# A nanobody interface on ALG13

The site on UDP-N-acetylglucosamine transferase subunit ALG13 from Blastocladiales mixes leucines, valines and an isoleucine with histidines, charged side chains and exposed backbone. A binder has to cover the greasy surface without stranding the polar groups around it. Everything described here, structures and outcomes alike, was computed by a structure prediction model and has not been tested experimentally.

Target sequence: MHAFVTVGTTTFPALVDSILSPPTLAQLAKLGYTSLTIQAGAYEPTIPPNAPLSVRVFAYAPSLTDEVARAHLVVTHAGAGCLLEALRAPGGERKVIAVVNGALMDNHQRELALELHLRGHLVSCEPESLDQALAAVHHVALIPFPLQAKDRFPSVLAQVIFDAA

Starting nanobody: QVQLQESGGGLVQPGGSLRLSCAASGDLSSVISYGWYRQAPGHQRELVAVKLVAGIGSYTESVKGRFTISRDNARKMVYLQMNSLKPEDTAVYYCNAIVGPRVGGRPEQFDYWGQGTQVTVSS

Modelled complex:
């Protein structure tokens, strides 16, 4: 299995450092992941030596579509654009974790991540709880995200979800 | 398959504090969130606080800064610490758990509720 981590156009060292921590890498390997790709933006992390899976890091790309399409797990900052791309991408059984940045949090990102979690479409966490999110997203079957669901969400949430593309 | 039992309600003066407890039992492996709701006479049940299993908590605006939801995973307990209580906090408080779909099952979530515990804030 392949995991993809993205911070979008932002800088999120806490997420990148959490996913690269030795216990988290060991957890990913134990869950059956053989490769991890991290789009880290301007942050240049240190990759631990002797990682138990293949790790690749890059700063930016013109599009993340191919990375998302090939991933069995997407771990993303809680920006609406990144969340929608992960949830809407074809492939059927992709797991999604939304990571909320408490240091940069605005109410809309936290509210969106919370709502999508409670509707069962993804698991939301803070960087410090990524281990719990990894366990949860592998224990529960996620509910498929509706591809044409403007009229199935409250107007405010639908505006955030569909206008952020 | 989830059972929830609240305790810790009672009568308290304005400005006082209470801690509500919720004991969870049964198959908790697919729980995605725990929450506290309240219902005052003549009102609909409303969300007070929610705690996602991966740490994120959220609160209704009227209790922010005064109430704190927390979990003790080892003891399978969910708590609501209520400080600076006001008469408008008077309600029956309910513990909730949302259970996500099983793998290979129907894509449905289920809510589980406790019996409720009365909180009365009165001079």
């Amino acid at each position: 299995m392949h995991a993809f981590v993205t911070v979008g156009t932002t800088t999120f060292p806490a997420l990148v450092d959490s996913i690269l921590s030795p216990p988290t890498l060991a957890q990913l390997a134990k869950l059956g992941y053989t490769s991890l790709t991290i789009q880290a933006g301007a942050y240049e992390p240190t990759i631990p030596p002797n990682a138990p899976l293949s790790v690749r890091v890059f700063a930016y790309a013109p599009s993340l579509t191919d990375e998302v399409a090939r991933a069995h797990l997407v771990v993303t900052h809680a920006g609406a654009g990144c969340l929608l791309e992960a949830l809407r991408a074809p492939g059927g059984e992709r797991k999604v974790i939304a990571v909320v940045n408490g240091a940069l949090m605005d109410n809309h990102q936290r509210e969106l991540a919370l709502e999508l979690h409670l509707r069962g479409h993804l698991v939301s966490c803070e960087p410090e709880s990524l281990d719990q999110a990894l366990a949860a997203v592998h224990h529960v079957a996620l509910i498929p995200f509706p591809l044409q669901a403007k009229d199935r969400f409250p107007s405010v949430l639908a505006q955030v979800i569909f206008d952020a593309a | 398959q989830v059972q929830l039992q609240e305790s810790g309600g009672g009568l308290v003066q304005p400005g006082g504090s209470l801690r509500l407890s919720c004991a969870a039992s049964g198959d908790l492996s697919s729980v995605i969130s725990y929450g506290w709701y309240r219902q005052a006479p003549g009102h609909q049940r409303e969300l007070v606080a929610v705690k996602l299993v991966a740490g994120i908590g959220s609160y209704t605006e009227s209790v922010k800064g005064r109430f704190t939801i927390s979990r003790d995973n080892a003891r399978k307990m969910v708590y609501l610490q209520m400080n600076s209580l006001k008469p408008e906090d008077t309600a029956v408080y309910y513990c909730n758990a949302i259970v996500g779909p099983r793998v290979g099952g129907r894509p449905e979530q289920f809510d589980y509720w406790g019996q409720g515990t009365q909180v009365t804030v009165s001079s």

Both chains are numbered sequentially, without an antibody numbering scheme. At the start, the binder's CDR2 lay against the target's L114–L118 helix and S124–C125 strand, I32 of CDR1 met the target's H117 and V140, and CDR3 reached the target loop around A141 and I143. Each mutant was made from the current lead and compared with it.

## Contacts across the three CDRs

E108R left the binder's predicted hold on the target looser. This CDR3 glutamate had no steady contact, and the arginine only brushed the target's I143. The charge reversal found no polar partner, but the contacts did not otherwise explain the loss.

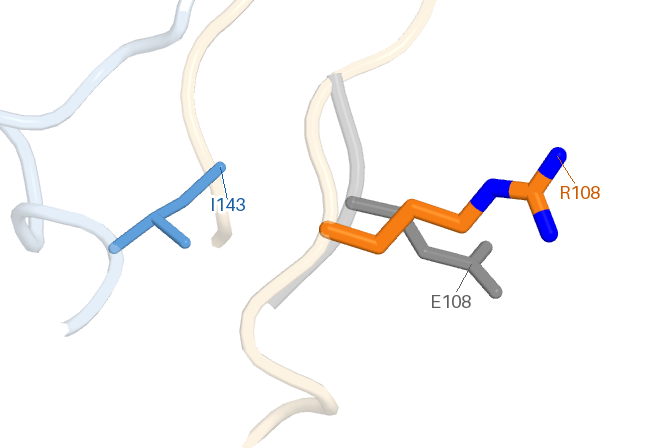
E108R beside target I143, with the old side chain in gray, the new one in orange and target residues in blue. Throughout, dashed lines are the polar contacts of just the one model drawn; a bond that most other predictions lack is treated as absent in the text.

The G55L/S58R mutant was predicted to bind far less avidly than the current lead. In CDR2, G55 had grazed the target's S129 and S58 had rested on its L114. With both enlarged, the model could not place the binder reliably. Lost glycine flexibility or a bulky charge beside a leucine could have been responsible.

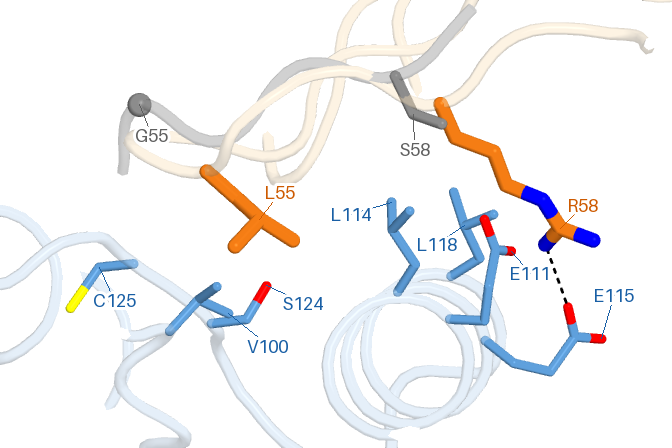
G55L/S58R with target residues including L114, E115, S124 and C125.

With G100N in CDR3, predicted binding stayed about where it was. The glycine had scarcely reached the target's V140, whereas the asparagine lay against its I143. The binder also docked differently, so the new contact came as part of a rearrangement with no net benefit.

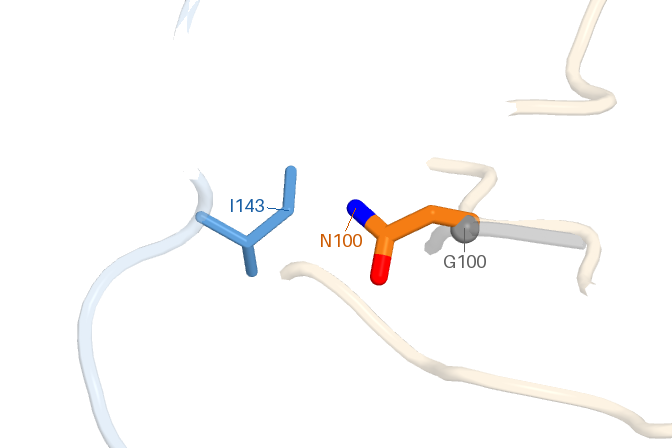
G100N near target I143, with the old binder superimposed on the new pose.

Given I32Y, the binder was expected to bind the target far worse. The tyrosine kept the isoleucine's backbone hydrogen bond to target H117 and its packing on H117 and V140, and added G120. However, the binder shifted. Its P107 gained contact with target I143, but P101 lost that contact and its backbone bond to target A141, and Q109 lost its bond to target G120. The larger ring seemed to displace CDR3.

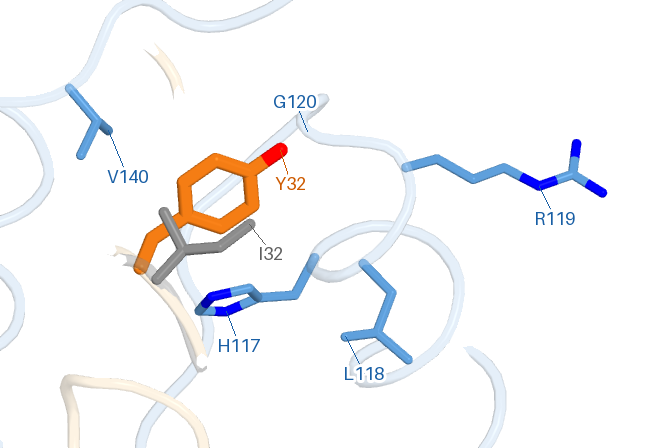
I32Y with target H117, L118, R119, G120 and V140.

## CDR2 against the helix and strand

According to the model, L52F greatly diminished binding. The leucine had nestled among the target's L114, H117 and L118, and the mutant had no dependable docking position. Phenylalanine is also hydrophobic, so the problem was probably the size or shape of its rigid ring.

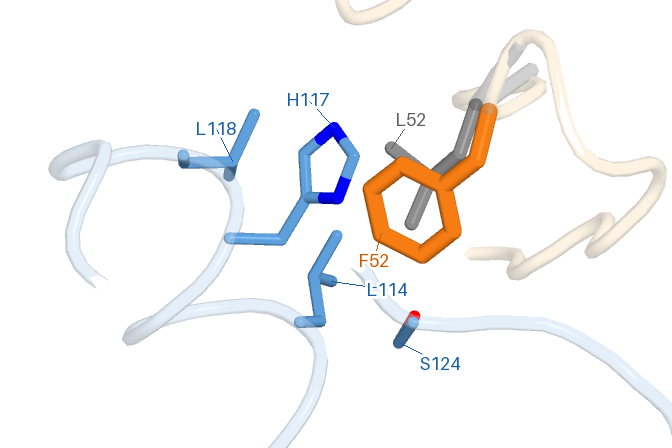
L52F with target L114, H117, L118 and S124.

L52E/A54E left the modelled hold much looser. Besides L52's helix contacts, the lead had A54 packed against the target's C125, Q132 and A133, with a backbone bond to S129. The mutant could not be placed with confidence. Burying carboxylates at these largely nonpolar contacts would be costly, although neither mutation was tested alone.

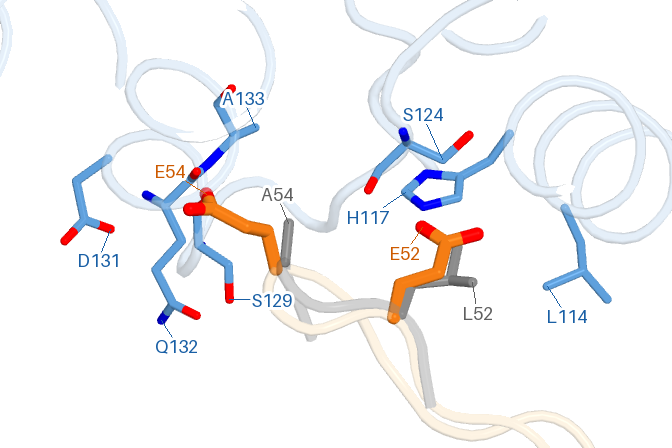
L52E/A54E overlaid on the earlier design's pose, with target residues including L114, H117, Q132 and A133.

The I56F mutant was predicted to bind about as well as the current lead. The isoleucine had covered the target's V100, S124, C125 and E126. The ring traded C125 for R110 and L114, while binder L52 lost its packing on target L118. There appeared to be room for phenylalanine, with gains and losses cancelling.

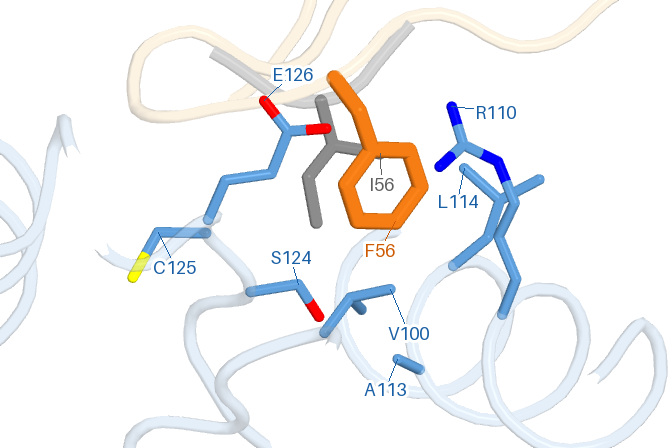
I56F with target residues including V100, R110, L114 and S124.

Predicted binding fell sharply with A54L/P107N. A54 had sat against the target's C125, Q132 and A133, while P107 in CDR3 only skimmed its I143. No reliable complex emerged. Crowding at 54 was a plausible cause, but removing the proline could also have loosened CDR3.

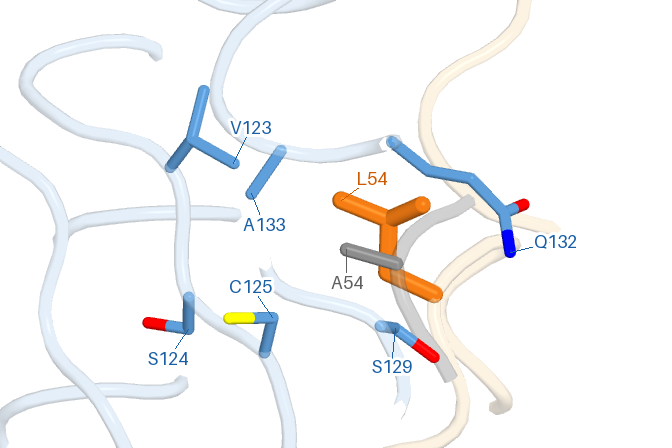
A54L with target residues including C125, S129, Q132 and A133.

Given G57E, the binder was expected to bind better, and this mutant became the current lead. Position 57 kept its backbone hydrogen bond to the target's R110, while binder Q109 lost its bond to target G120. The contacts did not explain the gain. A negative charge near the arginine may have helped, though no salt bridge was seen.

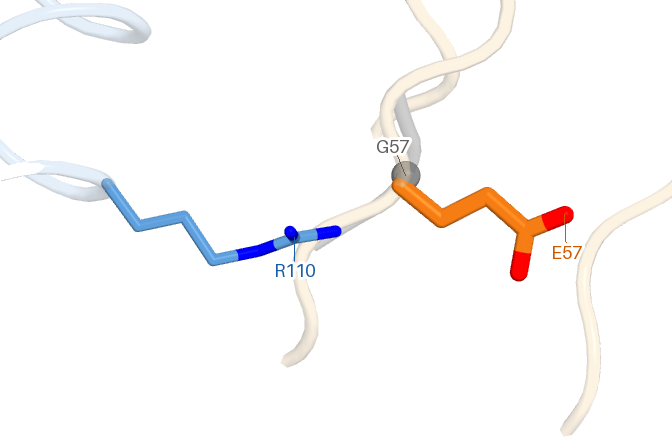
G57E beside target R110.

In the model, V50F strongly diminished binding. The valine at the base of CDR2 had by now only slight contact with the target's L114 and L118, and the phenylalanine packed on both. Binder I56 gained target L114 and E126, and V103 replaced P101 against target A141. Nothing here clearly explained the drop, but more hydrophobic contact had not meant a better design.

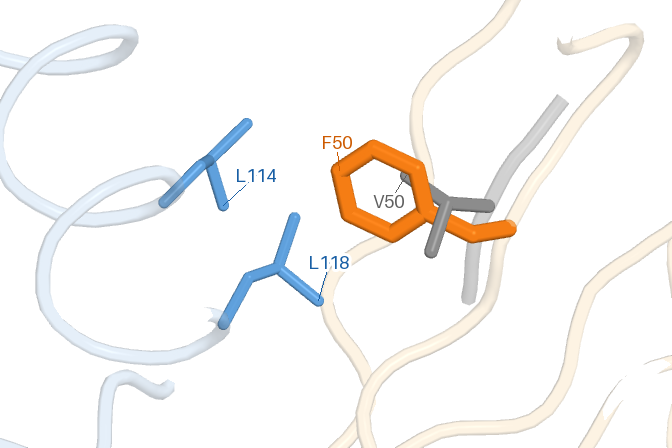
V50F with target L114 and L118.

V53H/I56Y left the predicted grip far weaker. V53 had lightly touched the target's H117, Q132 and A136, and I56 had packed on its V100, S124 and C125. The model found no convincing placement. Since phenylalanine had been tolerated at 56, the histidine or the tyrosine's hydroxyl seemed likelier culprits than the ring at 56 itself.

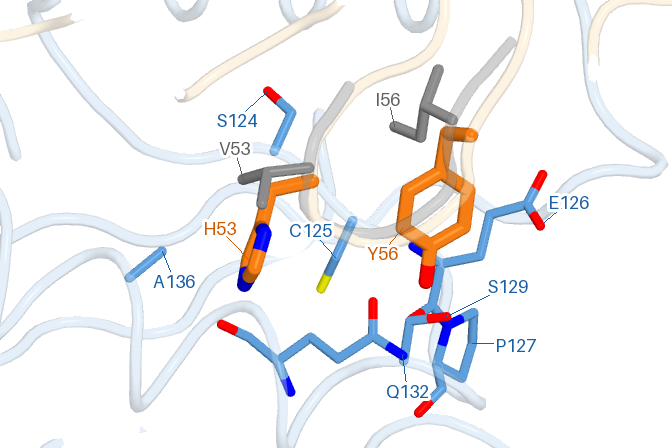
V53H/I56Y overlaid on the earlier design's pose, with target residues including S124, C125, Q132 and A136.

The L52V/A54F mutant was predicted to bind much less avidly than the current lead. The shorter valine kept target H117 but lost L114 and L118. The phenylalanine kept alanine's packing partners and added target H117, V123, A136 and a backbone bond to E126. Binder V50 also gained target L118, and S58 bonded to target E111. These additions may not have compensated for thinner helix packing, or the ring may itself have strained the fit.

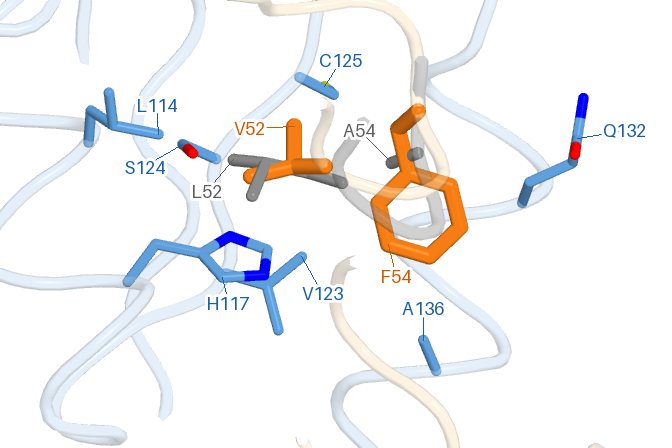
L52V/A54F with target residues including L114, H117, C125 and Q132.

## CDR1, CDR3 and the H139–I143 loop

Predicted binding stayed about level with S30A. This CDR1 serine had just reached the target's H139 and V140, and the alanine still grazed V140. The hydroxyl apparently contributed little.

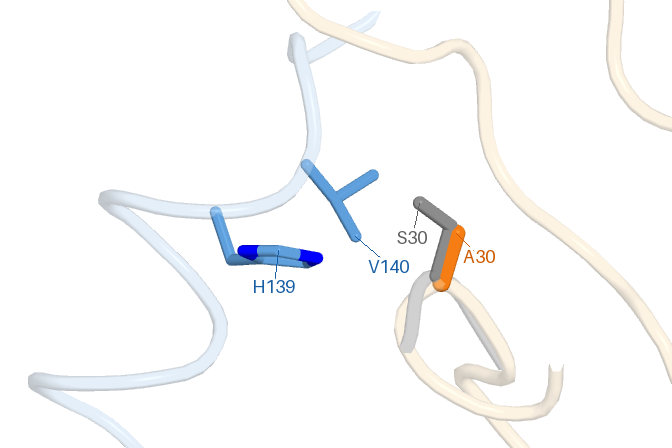
S30A with target H139 and V140.

Given S29N/I56P, the binder was expected to bind far worse. The asparagine firmed up a faint CDR1 contact with target H139. In CDR2, the proline kept target V100 and gained E126 but lost S124 and C125. Binder V103 gained target A141, and Q109 recovered its bond to target G120. Lost strand packing and proline's backbone constraint were plausible causes, though the two mutations were not separated.

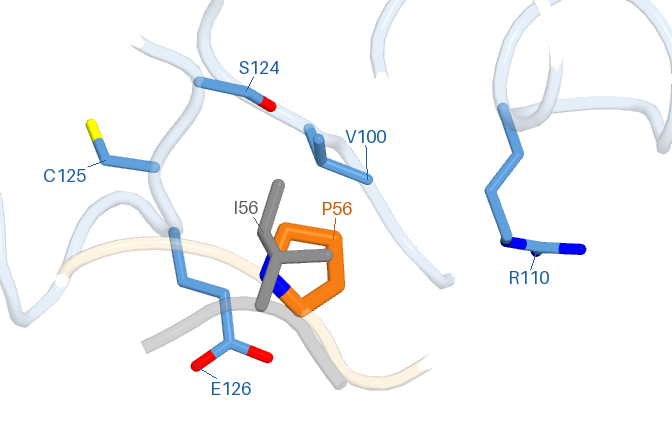
I56P with target V100, R110, S124, C125 and E126.

From what the model said, I98R/G100N enhanced binding, and this mutant became the current lead. Both CDR3 positions had made only glancing contacts, I98 with target L118 and G100 with target V140. Now R98 hydrogen-bonded to the backbone of L118, and N100 to that of target G120 and A141. Binder I32 gained target L118, while P101 lost its packing on A141. Satisfying exposed backbone probably helped. G100N alone had been neutral in an earlier lead, but I98R was never tested alone, so the credit stayed with the pair.

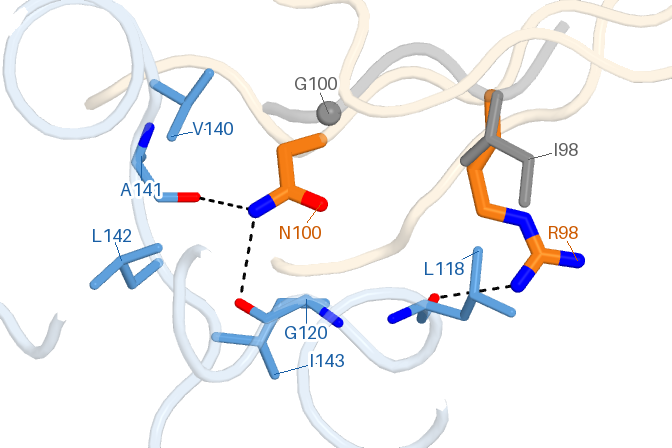
I98R/G100N with target residues including L118, G120 and A141.

S29T/N100Q left the predicted hold looser. The threonine turned a marginal contact with target H139 into packing and a hydrogen bond. The glutamine kept both of asparagine's bonds and added target V140. Yet the binder shifted: P101 and V103 gained target G120 and I143, respectively, while A54 left target Q132, S58 left target L114, and Q109 lost its bond to target L118. Local gains seemed to come at the expense of the wider fit.

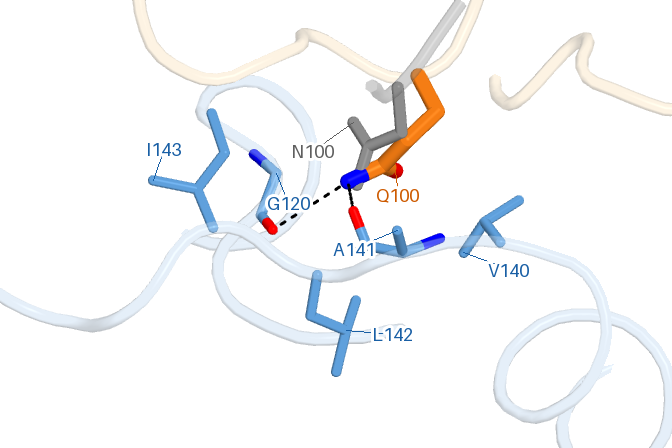
N100Q with target G120, V140, A141, L142 and I143.

The S30E mutant was predicted to bind far less avidly than the current lead. Like the serine, the glutamate only skirted the target's H139 and V140, now also A141. Binder Q109, however, lost both its bond to target L118 and its packing on I143. As alanine had been tolerated, the added length or charge probably disturbed the neighboring fit.

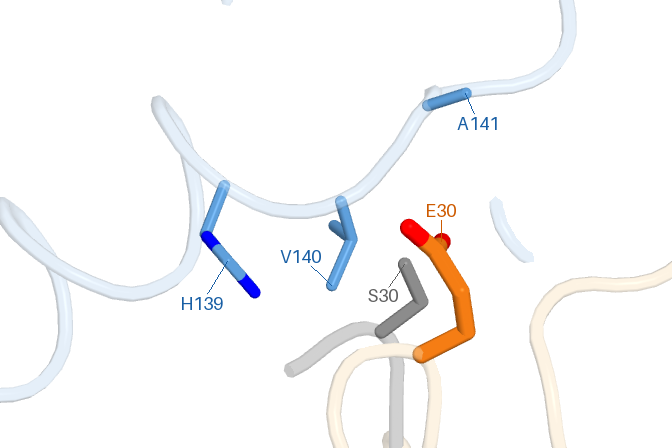
S30E with target H139, V140 and A141.

With N100L, predicted binding was about unchanged. The leucine gave up asparagine's hydrogen bonds and packed on the target's G120, V140, L142 and I143. Binder S30, R102 and V103 gained contacts with target H139, while I32 and Q109 lost theirs with target L118. Nonpolar packing appeared to substitute for polar bonding here.

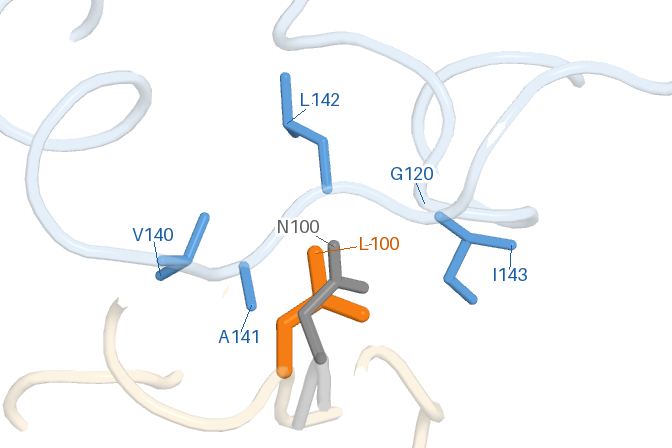
N100L with target G120, V140, A141, L142 and I143.

## The whole interface

The best design carried G57E/I98R/G100N. It was predicted to bind far better than the starting nanobody, with a confidently modelled interface.

Final nanobody: QVQLQESGGGLVQPGGSLRLSCAASGDLSSVISYGWYRQAPGHQRELVAVKLVAGIESYTESVKGRFTISRDNARKMVYLQMNSLKPEDTAVYYCNARVNPRVGGRPEQFDYWGQGTQVTVSS

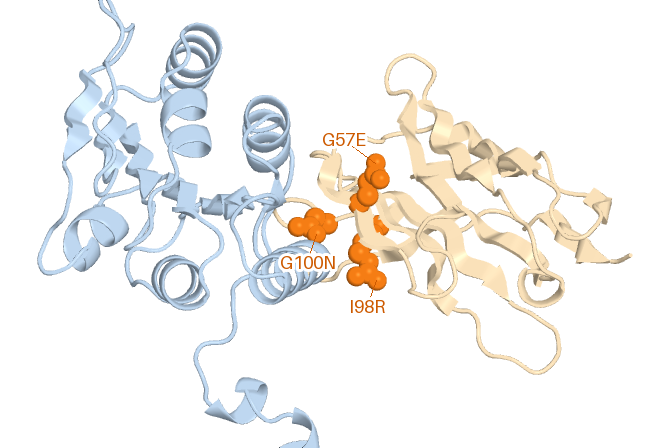
The final complex, with the target in pale blue, the binder in pale orange and the side chains that differ from the start as orange spheres.

The predictions favored a closely fitted aliphatic core: binder L52 on the target's L114, H117 and L118, I32 on its H117, L118 and V140, and a small A54 against its C125, Q132 and A133. Position 56 suited isoleucine or phenylalanine over the target's V100 and S124, and S58 rested on target L114.

Around that core, they favored glutamate at binder position 57 near target R110, and R98 with N100 bonding to the target backbone at L118, G120 and A141, though leucine served about equally at 100. Binder P101 and Q109 covered target I143, with Q109 also bonding to the L118 backbone.

The predictions argued against the aromatics tried at binder positions 32, 50 and 52, glutamate at 30 and arginine at 108. Every double mutant that altered CDR2 also fared far worse. Added contacts were a poor guide on their own, and mattered less than how the whole interface held together.